Student: The target is DNA-directed RNA polymerase subunit Rpo6 from Thermoprotei: MAPIYKLRSKKLTRYEYARAVAARALQLALGAPPLIDIEELGLRDPVEIAREEVRRGVVPIIIRRRYASGEEELIPLSEAIIEQN

The starting antibody Fv is: VH: QVQLVQSGAEVKKPGSSVKVSCKASGGTYNFYTIGWVRQAPGQGLEWVGSVVPIAGTANYARKFQGRVTITADKSSNIAYMELTSLRFEDTAVYYCARQLFFLDLNSGKLFSSGMPVWGQGTTVTVSS VL: QSALTQPPSASGSPGQSVTISCTGTYNDIGRSYGVSWYQQHAGKVPKLMIFEVSKRASGVPDRFSGSKSGNTASLTVSGLQAEDEADYYCSSDVDFFKKIVFGGGTKLTVL

Predicted structure:
Amino acid sequence: MAPIYKLRSKKLTRYEYARAVAARALQLALGAPPLIDIEELGLRDPVEIAREEVRRGVVPIIIRRRYASGEEELIPLSEAIIEQN
Amino acid sequence: QVQLVQSGAEVKKPGSSVKVSCKASGGTYNFYTIGWVRQAPGQGLEWVGSVVPIAGTANYARKFQGRVTITADKSSNIAYMELTSLRFEDTAVYYCARQLFFLDLNSGKLFSSGMPVWGQGTTVTVSS
Amino acid sequence: QSALTQPPSASGSPGQSVTISCTGTYNDIGRSYGVSWYQQHAGKVPKLMIFEVSKRASGVPDRFSGSKSGNTASLTVSGLQAEDEADYYCSSDVDFFKKIVFGGGTKLTVL
Repeated sequence: MAPIYKLRSKKLTRYEYARAVAARALQLALGAPPLIDIEELGLRDPVEIAREEVRRGVVPIIIRRRYASGEEELIPLSEAIIEQN
Repeated sequence: QVQLVQSGAEVKKPGSSVKVSCKASGGTYNFYTIGWVRQAPGQGLEWVGSVVPIAGTANYARKFQGRVTITADKSSNIAYMELTSLRFEDTAVYYCARQLFFLDLNSGKLFSSGMPVWGQGTTVTVSS
Repeated sequence: QSALTQPPSASGSPGQSVTISCTGTYNDIGRSYGVSWYQQHAGKVPKLMIFEVSKRASGVPDRFSGSKSGNTASLTVSGLQAEDEADYYCSSDVDFFKKIVFGGGTKLTVL
């Protein structure tokens, strides 16, 4: 069965955003292919590649935020809005 | 709910090419991966390659590198797999399947959904 | 030549339990969080049974369970029923968008 999509907010805190970039950077460091043209952009560092991928909205990852109540919120990273606070 | 509908069966000669389509309907289409898996008669499942539609980026199994091109048209929600220089051993059922990936904020770990949604399969027969 | 090794066949009587193994390398299984199991009846498309090593897909009975120890993943089918007779494939998606590997498949016969 496809995941149940429950949207309460498309907003990510800056901490949550950093966690997403870090998770993607780890995948790149382990050999996952980049989703952007790193040769054209002159990028080699996995963290910098991940940051640019996430900025461009091309990373097909869904953020799963789980509350103490047991409720879950699913936020597609490509559609997320980053909170400035 | 998401459905994947594939193009119809193909009969091809050795040395020719085939292009199979996979249309996603009834769901979201910007945050998933489409994988292509084939199964020769009486044989097991074999990954051919995958595409990330929102990025347009594909990755291929080493065995098919140079002969396969996988693309996606995000405006129409259709993915394509084209296999060239066909051989008799390319005779198989070709499936498309959809994957999601989750980042769990509590653990910081990435999890794959596996392939919960499959197309009906497209039979490609390579015959002279 | 599958990257993951499964026994070619397995069998059990109704009501019994059967465990199907799936062995690979450290990189393909040992460190992987993306181990899945698929059931395929003759002439049908594969159906996802287990993902993330041990999570059951929606609608899958709790008599299907998955686990992993070292470089070996296992699917256990308890309380065998006639409809469980099918081919079973393990797979691993080790790193996001890098590769997917499949086992060679196991034909489960219910006696």

Where do they meet?

Tutor: Numbering is sequential along each chain; I mark antibody residues heavy or light, and unmarked residues are the target's. Heavy CDR3 pairs backbone to backbone with the strand at Ile62 and Arg64 and reaches the helix around Arg19. Heavy CDR2 and light CDR3 cover Leu35 and Pro60. All structures and changes in binding here come from prediction, not measurement.

Student: What do heavy p.Ala55Trp, p.Leu103Gln and p.Leu105Tyr do with light p.Lys98Trp?

Tutor: That variant is expected to be a far weaker binder than the start, which stays the incumbent, our best so far. Heavy Leu103 and Leu105 originally nestle between helix and strand. The variant cannot be placed reliably, so its contacts offer no explanation.

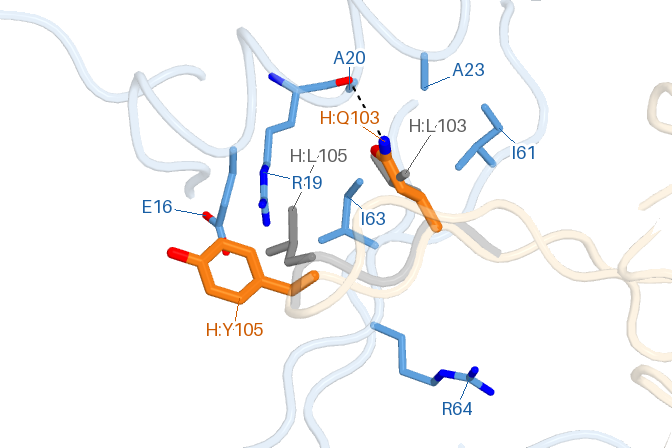
Heavy p.Leu103Gln and p.Leu105Tyr near target Arg19 and Ile63, with old side chains gray, new ones orange and target residues blue. Only one of the repeated predictions is pictured each time, with dashes for its possible hydrogen bonds; the text goes by what most predictions agree on, which may be fewer bonds.

Student: And light p.Phe96Gln?

Tutor: Predicted binding is about the same, and a tie keeps the incumbent. Glutamine retains Gln27 but gives up Arg24 and Pro60. Light Phe97 picks up both, which may compensate.

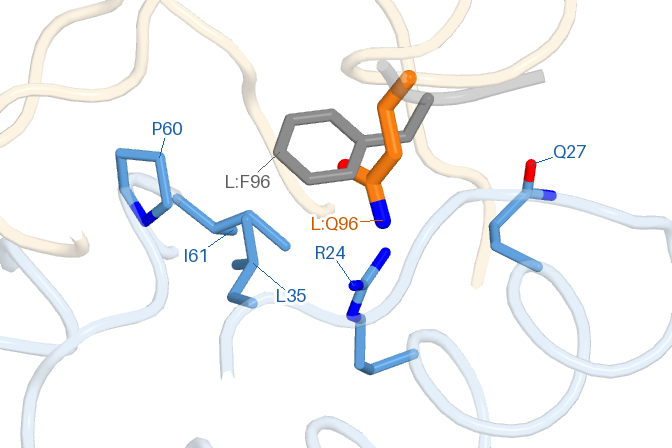
Light p.Phe96Gln beside target Arg24, Gln27 and Pro60.

Student: How about heavy p.Tyr32Lys, p.Phe101Tyr and p.Phe102Ile with light p.Phe96Tyr?

Tutor: Expect a weaker binder. Heavy 102 leaves Ile62 and Leu74 for Arg64, light 96 keeps only Gln27, and Leu35 loses contacts with both chains. Reduced hydrophobic packing is a plausible cause, though no substitution is isolated.

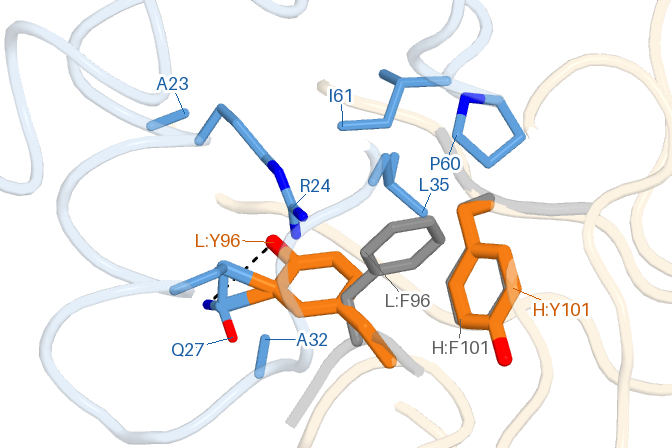
Light p.Phe96Tyr and heavy p.Phe101Tyr near target Gln27 and Ile61.

Student: What about heavy p.Ala55Trp alone?

Tutor: It is expected to be a much weaker binder. Alanine fits against Leu35 and Val58. Tryptophan reaches Arg24, Leu35 and Pro60, while heavy Val52 loses Leu35 and heavy Ile54 loses Val58. The bulky ring apparently forces a different seating.

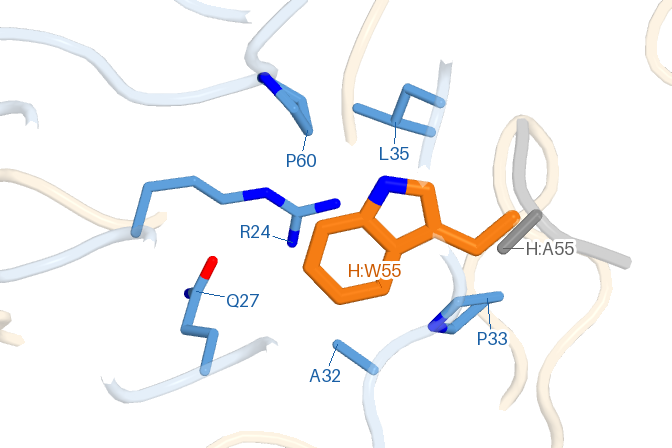
Heavy p.Ala55Trp near target Arg24, Leu35 and Pro60, with the old binder overlaid on the new pose.

Student: And heavy p.Gly108Asp?

Tutor: This variant is expected to be a stronger binder and becomes the incumbent. Glycine only grazes Arg19 and Ala23. Aspartate forms a salt bridge with Arg19, probably helping by pairing a nearby positive charge without displacing other contacts.

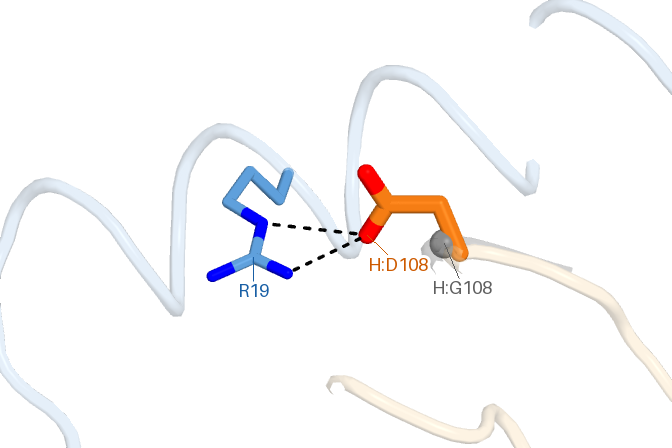
Heavy p.Gly108Asp beside target Arg19.

Student: On that background, what does heavy p.Phe31His do?

Tutor: It should bind about as well, by prediction. Histidine keeps Ile62, Pro76 and Glu79, loses Pro60, and hydrogen-bonds to Ser78 and Glu79. Those bonds may merely replace bonds to water.

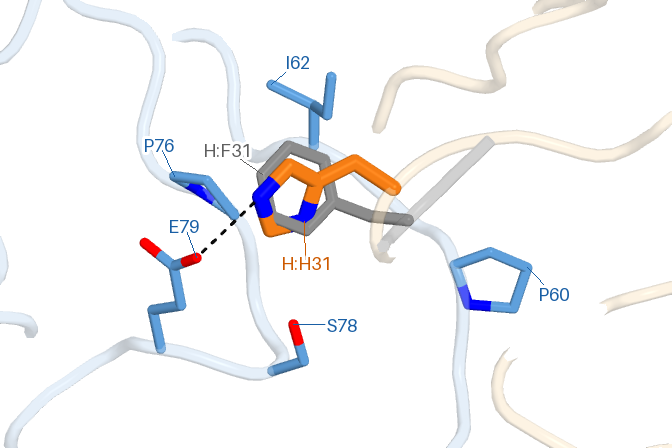
Heavy p.Phe31His near target Pro76, Ser78 and Glu79.

Student: What of heavy p.Asp104Trp and p.Asn106Tyr with light p.Glu52Tyr and p.Lys98Met?

Tutor: A weaker binder is expected. Heavy Asp104 and light Glu52 both form salt bridges with Arg64, which neutral aromatics cannot replace. Heavy Leu105 also loses its backbone bond to Arg64. Together these losses probably outweigh the new packing on Arg66.

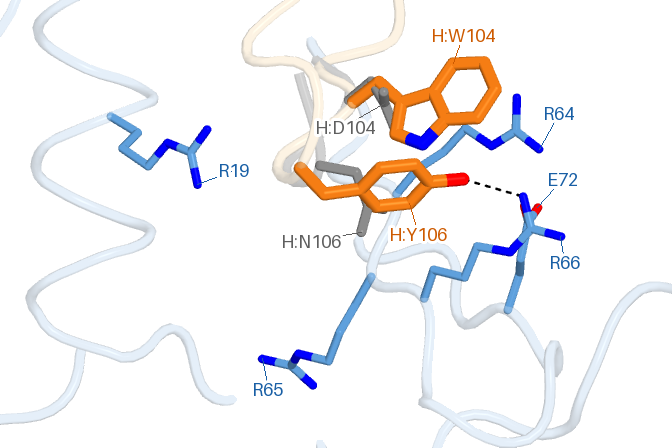
Heavy p.Asn106Tyr and p.Asp104Trp near target Arg64 and Arg66.

Student: And heavy p.Phe31Tyr?

Tutor: Expected binding hardly moves. Tyrosine adds a hydrogen bond to Glu79 and packing on Ser78 but leaves Pro60 and Ile62, seemingly an even trade.

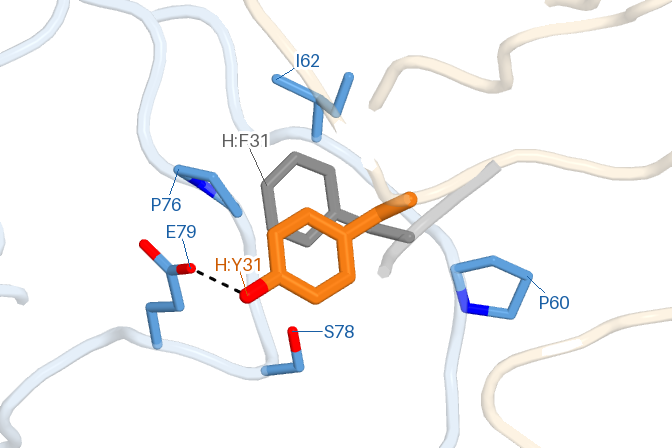
Heavy p.Phe31Tyr near target Ile62, Ser78 and Glu79.

Student: How do heavy p.Asn59Tyr, p.Phe101Met and p.Leu103Tyr fare with light p.Lys55Arg?

Tutor: The variant is expected to be a comparable binder. Heavy 101 and 103 keep their strand pairing, which uses backbone atoms, and add Ile61 and Arg19 respectively. Heavy 59 loses Pro33, while light Arg55 pairs with Glu72 but sits near positive Arg64 and Arg66. Gains and costs may cancel.

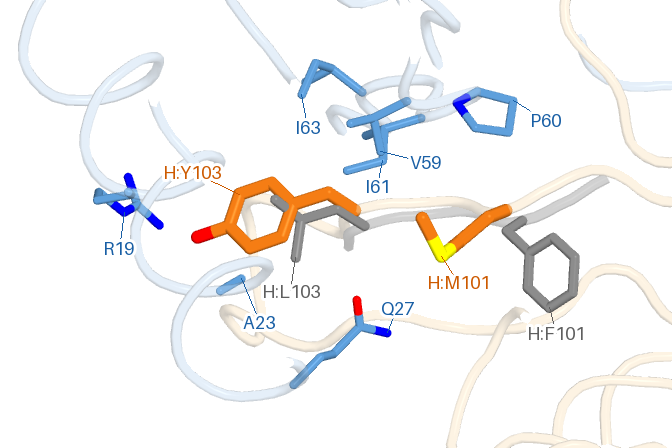
Heavy p.Leu103Tyr and p.Phe101Met near target Arg19, Ile61 and Ile63.

Student: What about heavy p.Phe102Ile, p.Asn106Tyr and p.Phe111Trp with light p.Tyr33Phe?

Tutor: That is expected to be a weaker binder. Heavy 102 again leaves Ile62 and Leu74, heavy 106 loses its bond to the Arg66 backbone, and light 33, lacking its hydroxyl, releases Gln27. New packing on Met1 and Arg66 apparently falls short of compensating.

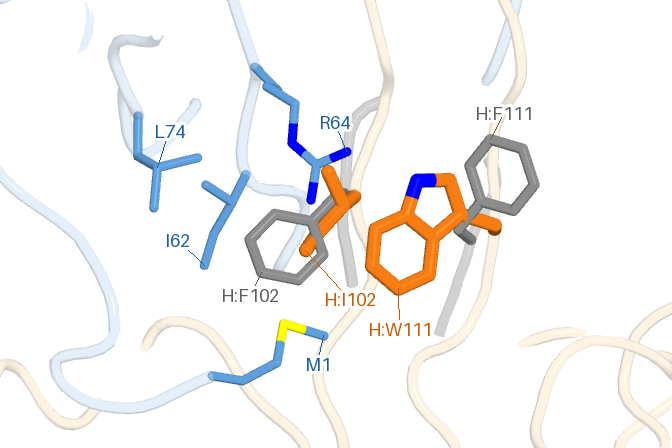
Heavy p.Phe102Ile and p.Phe111Trp near target Met1, Ile62 and Leu74.

Student: And heavy p.Tyr32Phe, p.Phe101Ile, p.Phe102Val and p.Leu103Tyr?

Tutor: Predicted binding is level with the incumbent's. Heavy Val102 trades Ile62 and Leu74 for Arg64, but heavy Ile101 adds Ile61, heavy Tyr103 adds Arg19, and their backbone bonds hold. Losing the ring at heavy 102 can apparently be offset.

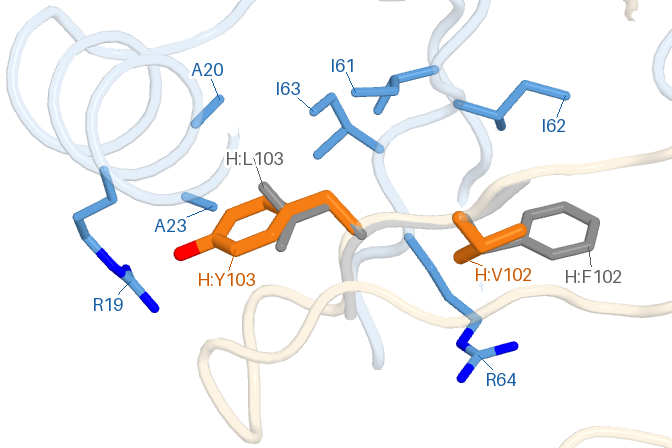
Heavy p.Leu103Tyr and p.Phe102Val near target Arg19, Ile62 and Arg64.

Student: What happens with heavy p.Phe102Leu and p.Leu110Met plus light p.Tyr33Met and p.Glu52Leu?

Tutor: The expectation is a weaker binder. Heavy Leu102 only brushes Ile62 and Leu74, light 33 loses Gln27, and light 52 loses its Arg64 salt bridge. Any of these could matter, despite heavy Met110 adding Ala23.

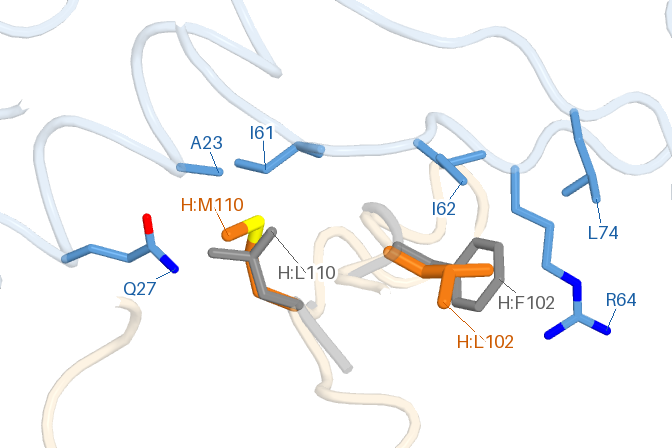
Heavy p.Phe102Leu and p.Leu110Met near target Ala23, Ile62 and Leu74.

Student: And heavy p.Asn106Gln?

Tutor: No real change in binding is expected. Asparagine hydrogen-bonds to the backbone of Arg66, and the longer amide still bonds to that residue.

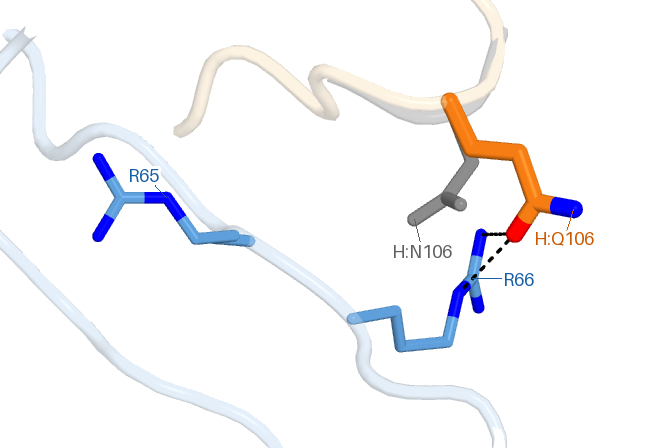
Heavy p.Asn106Gln beside target Arg65 and Arg66.

Student: What does heavy p.Phe102Lys do?

Tutor: This variant is expected to be a far weaker binder. Lysine still touches Ile62 but loses Leu74 and brings a positive charge close to Arg64. Repulsion probably compounds the poorer hydrophobic cover.

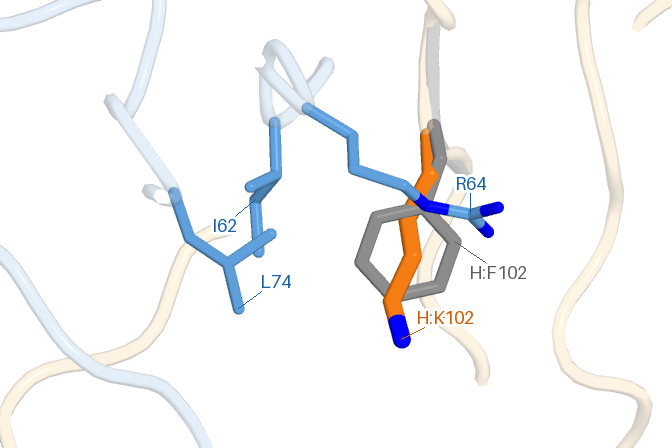
Heavy p.Phe102Lys among target Ile62, Arg64 and Leu74.

Student: How about heavy p.Phe31His and p.Leu110Ile with light p.Asp95Gly and p.Phe96Gly?

Tutor: A stronger binder is expected, so all four join the incumbent. Heavy Ile110 adds Ala23 to Gln27 and Ile61, and light Gly96 swaps packing on Ile61 for a backbone hydrogen bond to Arg24. Heavy Asp108 now also rests against Arg19, although heavy 31 loses Pro60 and Glu79, and heavy Asp104 loses its salt bridge. The glycines may let light CDR3 settle against the helix, but no single substitution can take credit.

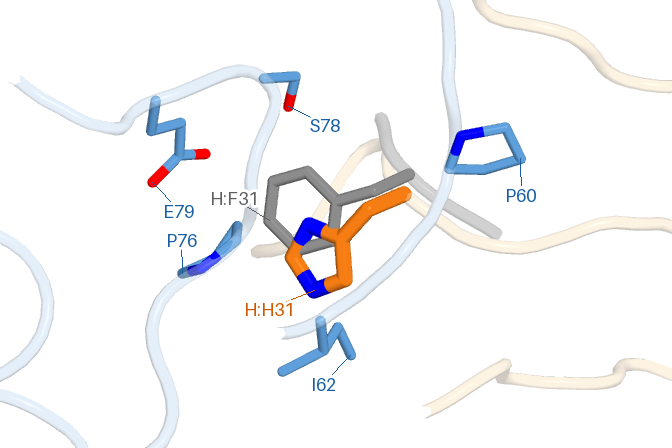
Heavy p.Phe31His near target Ile62 and Pro76.

Student: From there, what of heavy p.Val52Met, p.Ala55Trp and p.Thr57Leu with light p.Phe97Asp?

Tutor: Expect a much weaker binder. All four positions lose their packing on Leu35, and light Asp97 also leaves Arg24, Pro60 and Ile61 for Pro33. Added bulk and charge probably both suit this hydrophobic patch poorly.

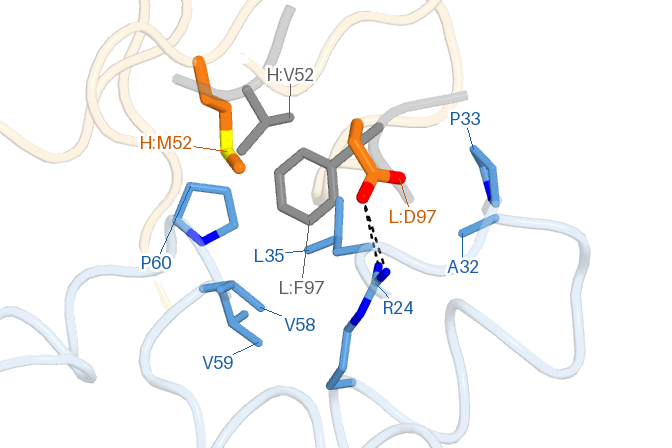
Light p.Phe97Asp and heavy p.Val52Met near target Pro33, Leu35 and Pro60.

Student: And heavy p.Asp104Gln?

Tutor: It is expected to be a similar binder. The incumbent's aspartate only skims Arg64, so there may be little to lose. Glutamine hydrogen-bonds to it, while heavy Leu105 slips off Arg65.

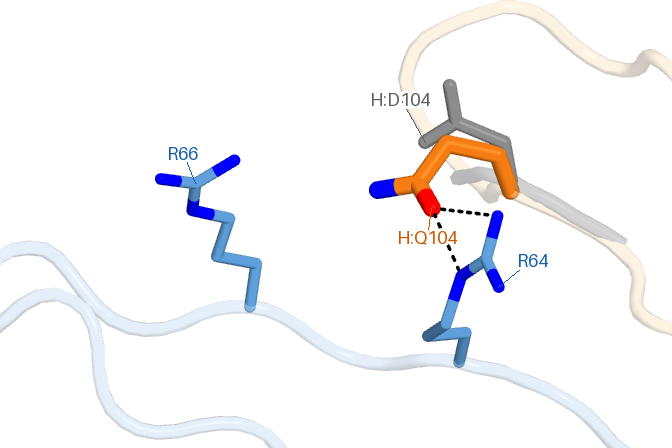
Heavy p.Asp104Gln beside target Arg64 and Arg66.

Student: What about heavy p.Tyr32Trp and p.Asn59Ala with light p.Phe97Trp and p.Lys98Thr?

Tutor: This one is expected to be a weaker binder. Heavy Ala59 no longer reaches Pro33, light Trp97 loses Arg24, and heavy Asp108 packs less against Arg19. These losses may add up, even though heavy Asp104 regains its salt bridge.

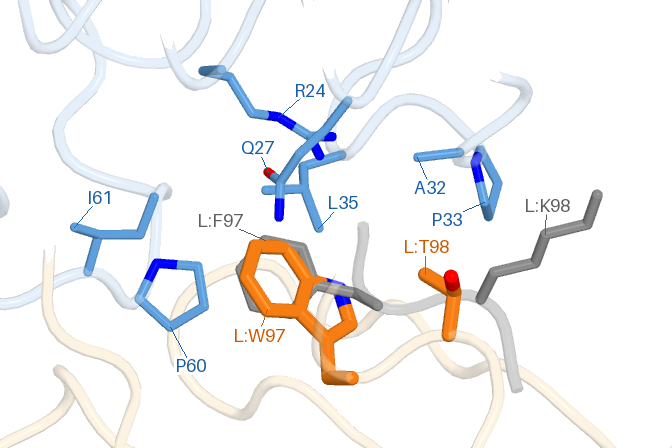
Light p.Phe97Trp and p.Lys98Thr near target Arg24, Pro33 and Leu35.

Student: Which design comes out best?

Tutor: The one carrying heavy p.Phe31His, p.Gly108Asp and p.Leu110Ile with light p.Asp95Gly and p.Phe96Gly. It is expected to be a far stronger binder than the start: VH: QVQLVQSGAEVKKPGSSVKVSCKASGGTYNHYTIGWVRQAPGQGLEWVGSVVPIAGTANYARKFQGRVTITADKSSNIAYMELTSLRFEDTAVYYCARQLFFLDLNSDKIFSSGMPVWGQGTTVTVSS VL: QSALTQPPSASGSPGQSVTISCTGTYNDIGRSYGVSWYQQHAGKVPKLMIFEVSKRASGVPDRFSGSKSGNTASLTVSGLQAEDEADYYCSSDVGGFKKIVFGGGTKLTVL

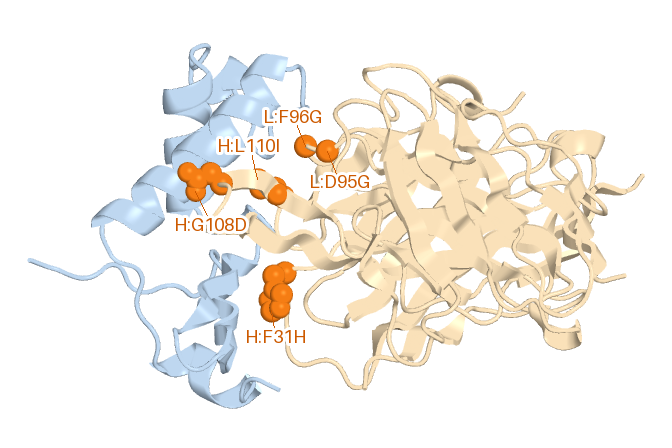
The final complex, with the target pale blue, the binder pale orange and side chains that differ from the start as orange spheres.

Student: So what does this target want?

Tutor: The predictions favor backbone pairing from heavy 101 and 103 to the Ile62–Arg64 strand, with some freedom in their hydrophobic side chains. Around it, they favor phenylalanine at heavy 102 over Ile62 and Leu74, aliphatic residues at heavy 105 and 110, and acids at heavy 108 and light 52 facing Arg19 and Arg64. The Leu35 and Pro60 patch suits compact heavy Val52 and Ala55 beside light Phe97. Glycines at light 95 and 96 work in combination with other changes, and heavy 31 accepts several rings.

They argue against tryptophan at heavy 55, positive charge at heavy 102, and combinations that strip Arg64 of its acidic partners or uncover Leu35. Extra hydrogen bonds near Glu79 bring no clear predicted gain.